The binder covered a surface made mostly of beta strands on small ribosomal subunit protein uS17 from Mycoplasma mobile. Exposed hydrophobic side chains lay there among charged and polar ones, with a loop running along one edge.

Target sequence: MQERINRRKALTGVVVSDKSSKTIVVAVDTFKKDPLYQKRFKSTKKFAAHDEKEEAQMGDIVKIVGTRPLSKTKFFRLEKIRQRAKEGKGSE

The starting design was a helical minibinder of 93 residues: SEEEEEASQAAAEAVIDTNEEKKAQLSAIANAKSPSEASLQRIEQLKQEMQQVLARNAPYLSDRFIRINRRNIRRLVRRAKRRVRRKMRRQAQ

Computed backbone of the complex, before any changes:
């Protein structure tokens, strides 16, 4: 049975697109050291993640986890929303 | 590299874990029966604690992540202070 995926791959990032049905794009930060300049520079990777209930919104900080490939480019699913973009606005 | 990704992820997790923990403490203060000026001072202390964790981890985080968290911290604190001040006004009447 090959339903096991790399469930250990969990990433935290910021939702940068929620315009597709049941799909969000999450920007995950990394750093690379430039060997020529001996400086770190920021690098961002974007991951498509499945959001079945369409809970996440642009700007939310979310955790995504690896899952069975859902399309050619969608290998992650939304696990949880860590912080809402509208935190503290109009709510308790 | 994987080590740099892990450091960035650990920094993000530290900031978010702190925010969640302090949000719970802010809610407890805002829900107290007899809020006072001391409640406002504790809210300000919690704000500074969240800001310190964000600043300590900022070298591993993107500008976008930092801006969002600064805004979220301000919103949490402003809301908690507003609730405390509203209760203090009602009790003074």
């Amino acid at each position: 049975m090959q339903e096991r995926i790399n469930r250990r791959k969990a990433l935290t990032g910021v939702v940068v697109s929620d315009k597709s049905s049941k799909t969000i794009v999450v920007a995950v930060d990394t750093f690379k050291k430039d060997p020529l300049y001996q400086k770190r520079f920021k690098s961002t990777k974007k991951f498509a993640a499945h959001d079945e209930k369409e809970e996440a919104q642009m700007g939310d900080i979310v955790k995504i986890v690896g899952t069975r490939p859902l399309s050619k480019t969608k290998f992650f699913r939304l696990e949880k929303i860590r912080q809402r973009a509208k935190e503290g606005k109009g709510s308790e | 590299s994987e080590e740099e990704e892990e450091a960035s992820q650990a920094a993000a997790e530290a900031v978010i874990d702190t925010n969640e923990e302090k949000k719970a403490q802010l809610s407890a203060i805002a829900n107290a029966k007899s809020p006072s000026e001391a409640s406002l001072q504790r809210i300000e202390q919690l704000k500074q604690e969240m800001q310190q964790v964000l600043a300590r981890n900022a070298p591993y985080l993107s500008d976008r992540f930092i801006r969002i968290n600064r805004r979220n911290i301000r919103r949490l604190v402003r809301r908690a202070k507003r609730r405390v001040r509203r209760k203090m006004r009602r009790q003074a009447q």

The binder's first helix ran past the target's Phe31, Leu11, Thr12 and Arg82, while its third covered the target's Val14, Val16 and Ile61. Nothing was measured in a laboratory: all structures and outcomes were computed. Each step mutated the running best, initially the starting design.

## Step 1: Ile68Leu

The binder's Ile68, in helix 3, packed against the target's Val14 and Ile61. With Ile68Leu, predicted target engagement was comparable to the running best, which stayed in place.

Leucine kept the Val14 contact but lost Ile61. Elsewhere, hydrogen bonds formed to the target's Gln83 and Arg84, and a salt bridge to its Glu87 disappeared. A hydrophobic side chain of the same size seemed an adequate substitute.

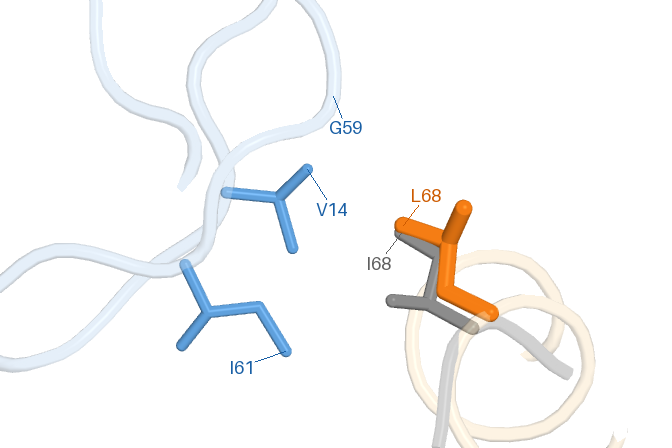
Ile68Leu beside the target's Val14, Gly59 and Ile61, with the old side chain gray, the new one orange and target residues blue. These views use one predicted model apiece and draw its polar contacts as dashes; a bond that most other predictions lack is treated as absent in the text.

## Step 2: Ile16Phe and Asp17Glu

In helix 1, Ile16 rested on the target's Ile61, Arg82 and Gln83, and Asp17 formed a salt bridge with Arg82. Introduced together, Ile16Phe and Asp17Glu were a large setback for predicted binding and were discarded.

The variant could not be placed reliably on the target. Both side chains had grown, so crowding around Arg82 was plausible, though either mutation could have been responsible.

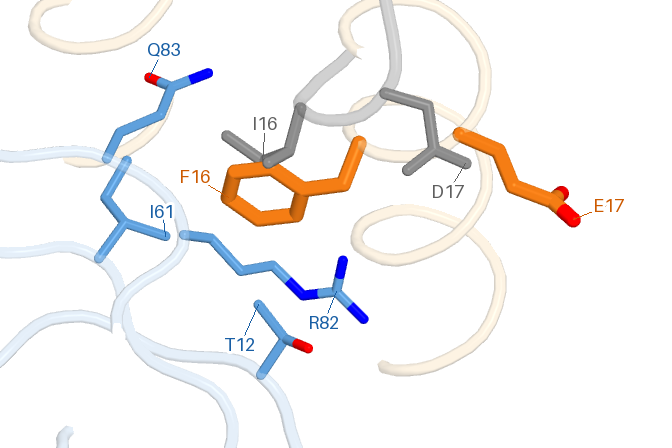
Ile16Phe and Asp17Glu with the target's Thr12, Ile61, Arg82 and Gln83.

## Step 3: Asn72Asp

Asn72, in helix 3, hydrogen-bonded to the target's Gln83. Next to the running best, the Asn72Asp variant was predicted to bind far worse, and it was dropped.

No dependable binding arrangement emerged. Aspartate has nearly the shape of asparagine but cannot donate a side-chain hydrogen bond, and its negative charge may have been unwelcome near the target's Glu87.

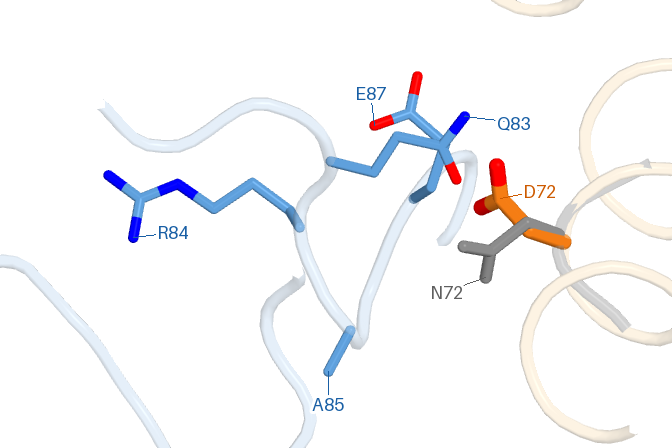
Asn72Asp, laid onto the earlier design's pose, near the target's Gln83, Arg84, Ala85 and Glu87.

## Step 4: Gln51Arg

Gln51, in helix 2, had no lasting contact with the target. Under Gln51Arg, modelled binding was preserved, and the running best was retained.

Arginine made no consistent contact either, so its added charge was probably too remote to matter.

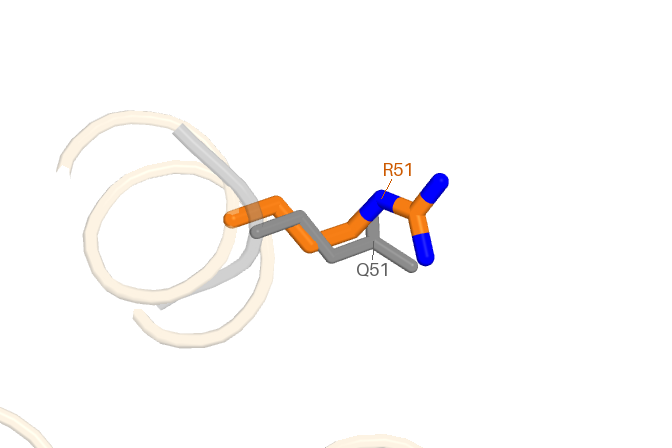
Gln51Arg, with no target residue close enough to be drawn.

## Step 5: Glu20Leu and Tyr60Glu

Glu20, in helix 1, formed a salt bridge with the target's Arg82, and Tyr60, in helix 2, packed on its Phe31. The predicted binding outlook for Glu20Leu with Tyr60Glu was negative, and neither was kept.

Leu20 only grazed Arg82, while Glu60 paired with the target's Arg40. A hydrogen bond to the target's Gln83 appeared, but the binder's Leu61 and Ser62 lost their backbone hydrogen bonds to the target's Lys42 and Asp29. The new interactions apparently did not repay the losses.

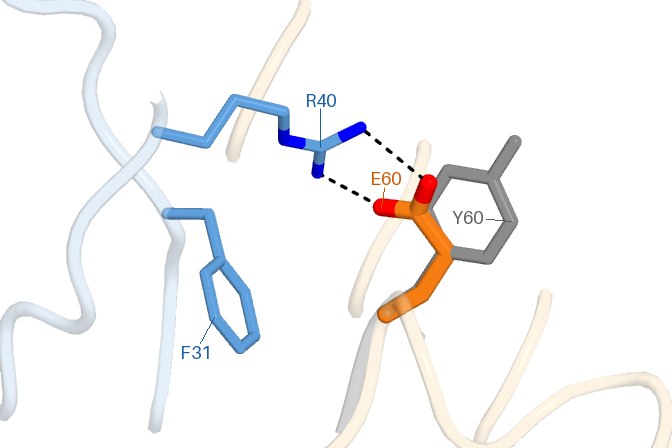
Tyr60Glu with the target's Phe31 and Arg40.

## Step 6: Ile68Asn

Ile68Asn changed the helix 3 residue lying on the target's Val14 and Ile61. It appeared severely detrimental to predicted binding and was rejected.

The complex no longer had a trustworthy pose. Since leucine had been tolerated, polarity was the likely problem: an amide gives up its bonds to water when buried, and aliphatic neighbours offer none in return.

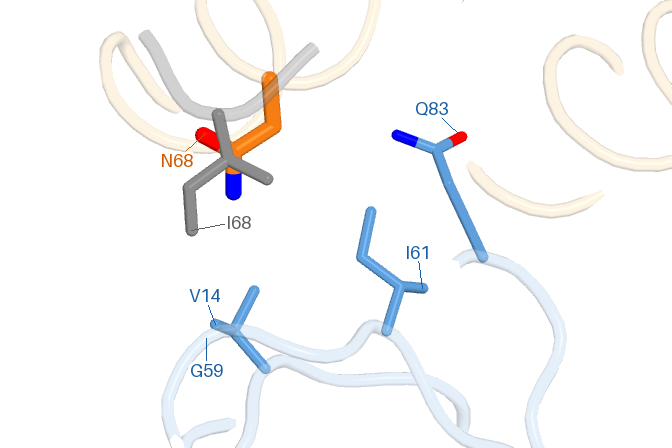
Ile68Asn near the target's Val14, Gly59, Ile61 and Gln83.

## Step 7: Gln9Leu

Gln9, in helix 1, packed on the target's Leu11 and Thr12 and hydrogen-bonded to the Thr12 backbone. Gln9Leu reduced computed target engagement relative to the running best and was set aside.

Leucine touched the target's Leu11 and Thr30, but the binder shifted, losing contacts with the target's Phe31, Lys42 and Glu87. The glutamine's hydrogen bond, which leucine cannot make, may have held the helix in register.

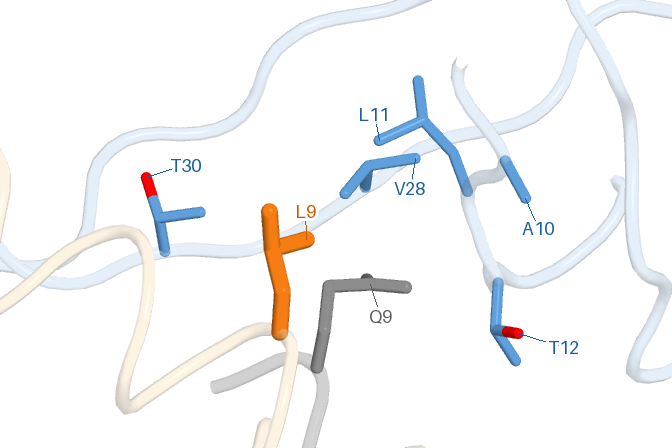
Gln9Leu among the target's Ala10, Leu11, Thr12, Val28 and Thr30.

## Step 8: Asn19Ser and Asn72Ser

Asn19, in helix 1, brushed the target's Gln83, to which Asn72 was hydrogen-bonded. In this binder, Asn19Ser with Asn72Ser was a predicted setback for binding, so both asparagines stayed.

Ser19 lost touch with the target, whereas Ser72 kept the hydrogen bond. Farther away, binder residues 62 to 64 lost interactions with the target's Asp29, Lys42 and Val16. The shorter side chains may have let the binder settle differently, but their effects could not be separated.

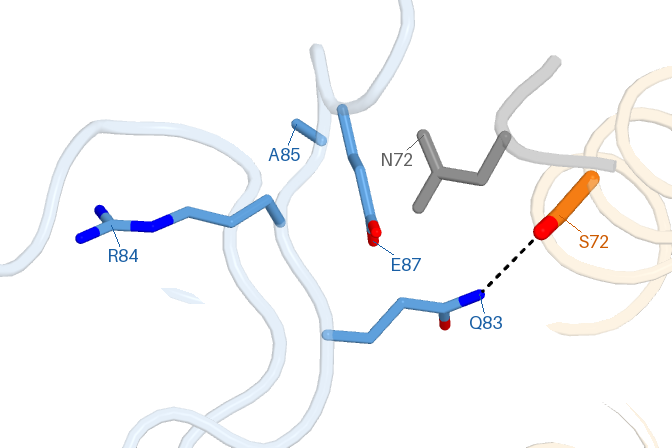
Asn72Ser beside the target's Gln83, Arg84, Ala85 and Glu87.

## Step 9: Asp17Leu

Asp17 was one of the helix 1 acids paired with the target's Arg82. Compared with the running best, the Asp17Leu variant was expected to bind much worse and was not adopted.

Its position on the target became uncertain. Leucine removed the charge and added bulk. Because the longer glutamate had also been part of a poorly ranked variant, this site probably suited a short acid.

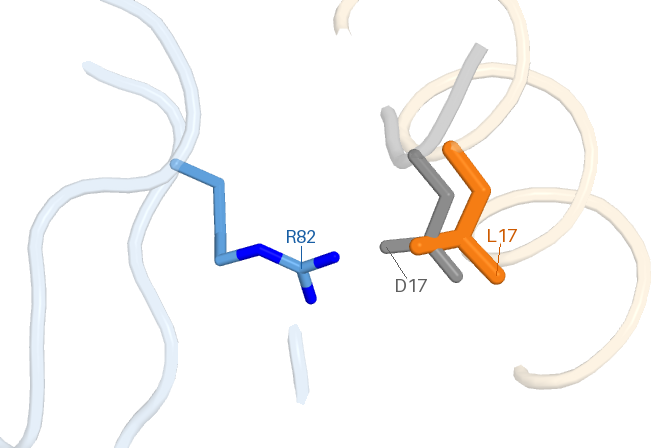
Asp17Leu next to the target's Arg82.

## Step 10: Gln9Trp and Arg75Phe

Gln9 lay against the target's Leu11 and hydrogen-bonded to the backbone of its Thr12, while Arg75, in helix 3, bonded to the backbone of its Ala85. Under Gln9Trp and Arg75Phe, predicted binding was impaired, and the pair was discarded.

The modelled pose was too doubtful to yield contacts. Bulky rings had replaced flexible polar side chains, and either could have disrupted a hydrogen bond to the target's backbone.

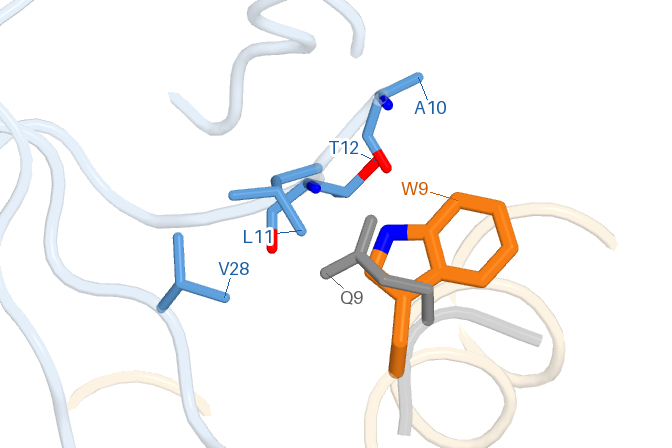
Gln9Trp near the target's Ala10, Leu11, Thr12 and Val28.

## Step 11: Asn19Asp and Glu20Ala

Asn19 lightly touched the target's Gln83, and its neighbour Glu20 paired with the target's Arg82. For Asn19Asp with Glu20Ala, the computed binding outlook was strongly negative, leaving the running best unchanged.

No convincing pose was found. Net charge was conserved, but moving an acid one residue along a helix turns it by about 100 degrees, so Asp19 probably could not stand in for Glu20.

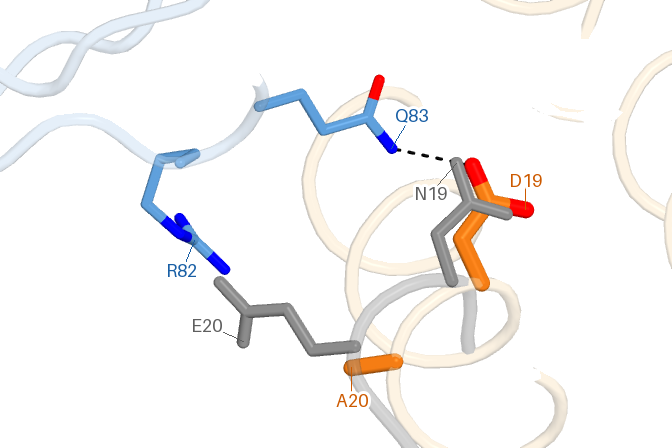
Asn19Asp and Glu20Ala with the target's Arg82 and Gln83.

## Step 12: Glu4Asp and Ser8Ala

Early in helix 1, Glu4 packed on the target's Phe31 and Lys32, and Ser8 on its Asp29 and Thr30. Together, Glu4Asp and Ser8Ala appeared beneficial to predicted binding, and this variant became the running best.

Asp4 remained near Phe31, and Ala8 packed on Thr30 and Phe31. Alanine favors a helix and has no hydroxyl to bury, which may have suited this close approach, although neither mutation was tested alone.

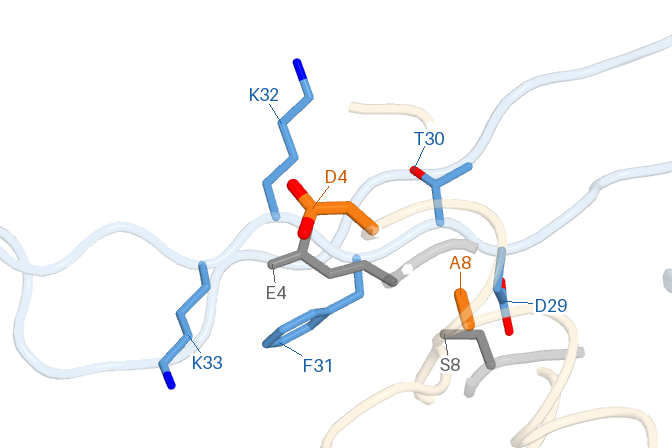
Glu4Asp and Ser8Ala beside the target's Asp29, Thr30, Phe31, Lys32 and Lys33.

## Step 13: Glu20Lys and Asp63Glu

Glu20 still paired with the target's Arg82, while Asp63, in helix 3, now made only marginal contact with its Lys42. With Glu20Lys and Asp63Glu, modelled target engagement fell below the running best, and both were dropped.

Lys20 sat near the target's Lys80, a like charge, and Glu63 had no stable partner. Despite a new hydrogen bond to the target's Gln83, contacts with its Ile61 and Ala85 were lost. Every variant lacking Glu20 had fared worse, suggesting that the acid mattered, though each had carried a second mutation.

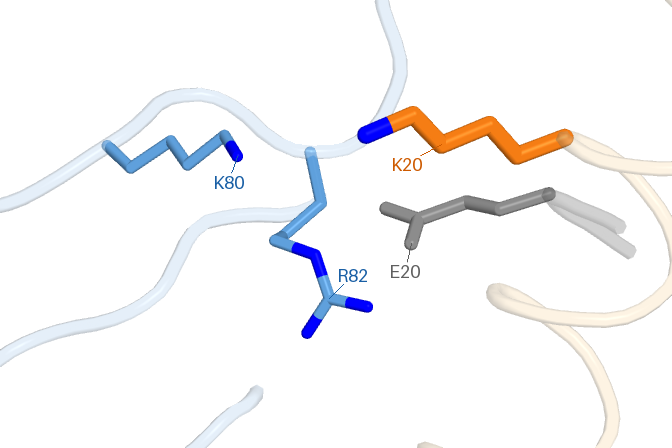
Glu20Lys near the target's Lys80 and Arg82.

## Step 14: Ala7Ile and Leu76His

Neither Ala7 in helix 1 nor Leu76 in helix 3 consistently touched the target. Introduced into this binder, Ala7Ile and Leu76His were a predicted improvement for binding and were carried forward in a new running best.

Ile7 still had no regular target contact, and His76 just reached the target's Gln83 and Glu87. Such faint contacts did not explain the gain.

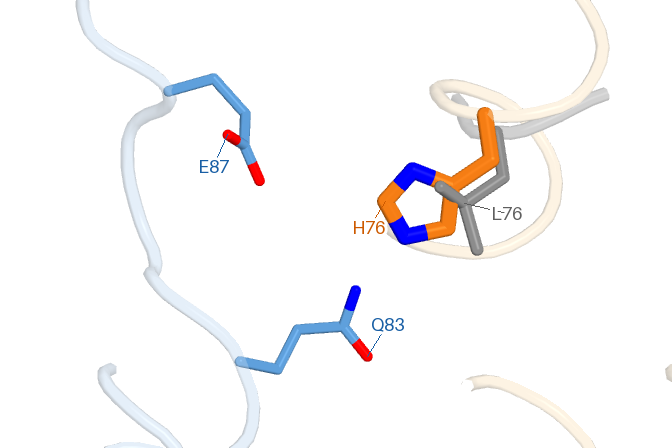
Leu76His with the target's Gln83 and Glu87.

## Step 15: Arg64Lys and Arg75Glu

In helix 3, Arg64 lay across the target's Val14 and Val16, and Arg75 hydrogen-bonded to the backbone of its Arg84 and Ala85. Next to the running best, the variant with Arg64Lys and Arg75Glu was predicted to bind worse, so the arginines remained.

Lys64 preserved the packing, and the binder's Lys23 gained a hydrogen bond to the target's Gln83, but Glu75 lost contact. Glutamate cannot donate hydrogen bonds to backbone carbonyls, making position 75 the likelier, though unproven, cause.

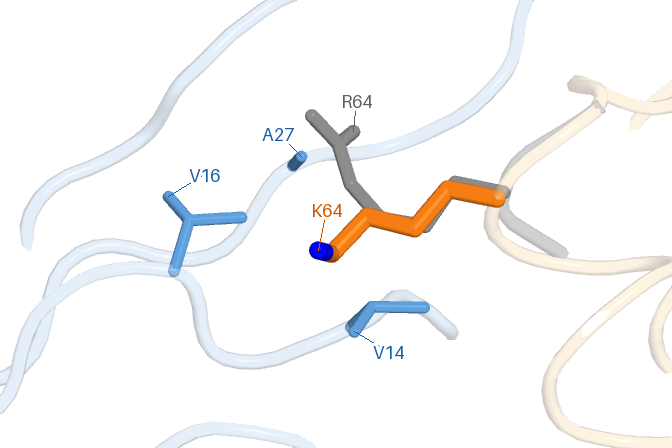
Arg64Lys over the target's Val14, Val16 and Ala27.

## Step 16: Arg64Pro and Arg71Phe

Arg64 covered the target's Val14 and Val16, while Arg71, further along helix 3, skimmed its Ala85. Under Arg64Pro and Arg71Phe, computed binding was greatly impaired, and the variant was rejected.

Neither new residue held a target contact, although the binder's Glu5 gained a salt bridge with the target's Lys45. Proline lacks the reach of arginine or lysine and can distort a helix, which could explain the loss without clearing Phe71.

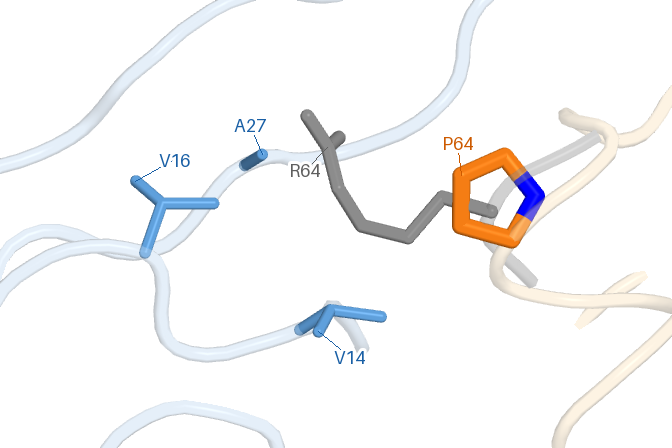
Arg64Pro near the target's Val14, Val16 and Ala27.

## Step 17: Ile16Val and His76Leu

Ile16 packed on the target's Ile61 and Arg82, and His76 grazed its Gln83 and Glu87. The predicted binding outlook for Ile16Val with His76Leu was neutral, and the running best stood.

Val16 kept Arg82, but both it and the binder's Phe65 lost the target's Ile61. Leu76 made no lasting contact, while the binder's Glu5 paired with the target's Lys45. Unless opposing effects cancelled, valine was tolerated and the histidine was dispensable.

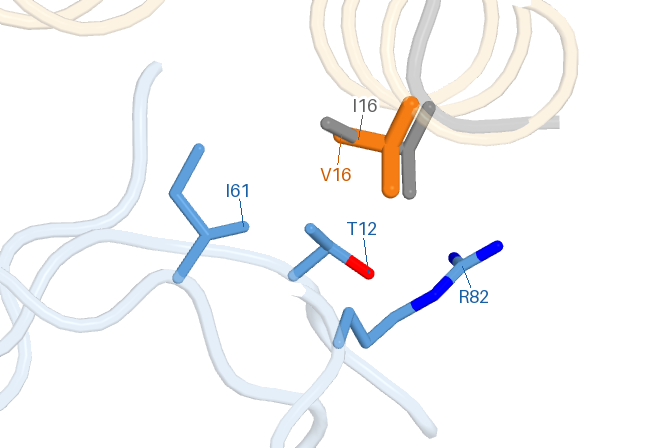
Ile16Val with the target's Thr12, Ile61 and Arg82.

## Step 18: Asp4Tyr and Lys81Arg

Asp4 sat loosely against the target's Phe31, Lys32 and Lys33, while Lys81, in helix 3, had no regular target contact. Asp4Tyr with Lys81Arg appeared inconsequential for predicted binding and was not carried forward.

Tyr4 packed on Phe31, and Arg81 found no partner. An aromatic contact at this edge of the interface seemed to add little.

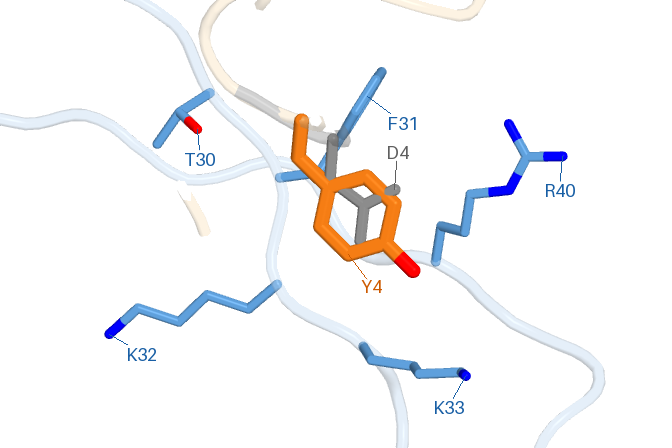
Asp4Tyr beside the target's Thr30, Phe31, Lys32, Lys33 and Arg40.

## Step 19: Glu5Leu

Glu5, in helix 1, formed a salt bridge with the target's Lys9 and packed on its Thr30. Glu5Leu improved predicted target engagement relative to the running best and was adopted.

Leu5 packed on the target's Leu11, and its backbone hydrogen-bonded to the target's Thr30. Covering a hydrophobic side chain was probably worth more than the salt bridge, since water weakens exposed charge pairs.

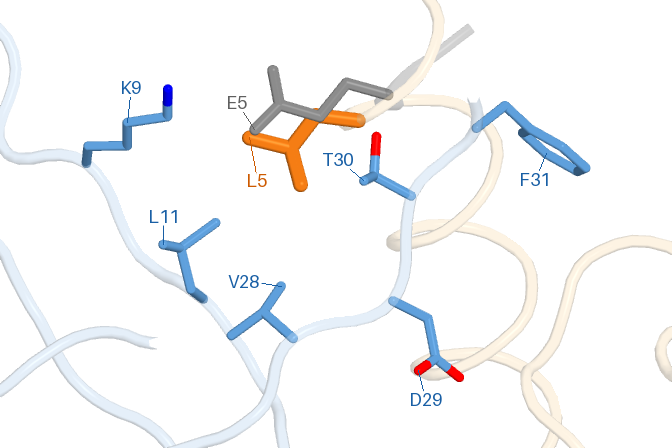
Glu5Leu among the target's Lys9, Leu11, Val28, Asp29, Thr30 and Phe31.

## What the predictions favored

The best design overall carried Glu4Asp, Glu5Leu, Ala7Ile, Ser8Ala and Leu76His. It ranked far above the start, with a confidently predicted interface.

Final sequence: SEEDLEIAQAAAEAVIDTNEEKKAQLSAIANAKSPSEASLQRIEQLKQEMQQVLARNAPYLSDRFIRINRRNIRRHVRRAKRRVRRKMRRQAQ

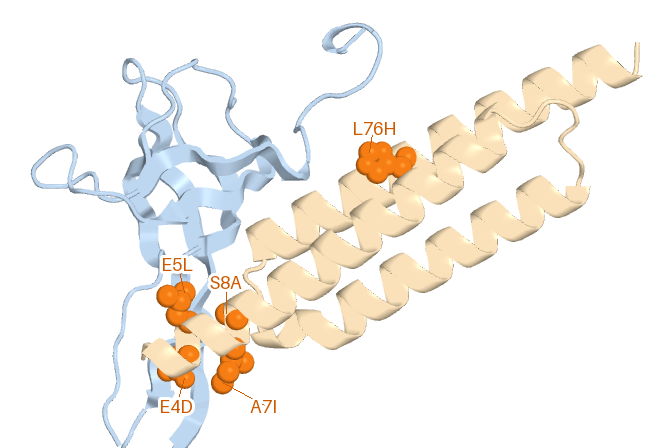
The final complex, with the target pale blue, the binder pale orange and side chains that differ from the start as orange spheres.

The predictions favored hydrophobic cover for the target's exposed strands: binder Leu5 on the target's Leu11, Ala8 and Tyr60 at its Phe31, and Phe65 with an aliphatic residue 68 over its Val14 and Ile61. Binder position 16 accommodated isoleucine or valine, and a long side chain at 64 reached the target's Val14 and Val16.

They also favored well-placed polar groups. The binder's Glu13, Asp17 and Glu20 surrounded the target's Arg82, with the clearest evidence for Asp17. Binder Gln9 and Arg75 bonded to the target's backbone, a neutral Asn72 met its Gln83, and the binder's loop residues Leu61 and Ser62 held its Lys42 and Asp29.

Single mutations argued against a polar residue at binder position 68, an acid at 72, and leucine at 9 or 17. Paired mutations suggested, less firmly, avoiding extra bulk at 16, proline at 64, and the loss of Glu20 or Arg75.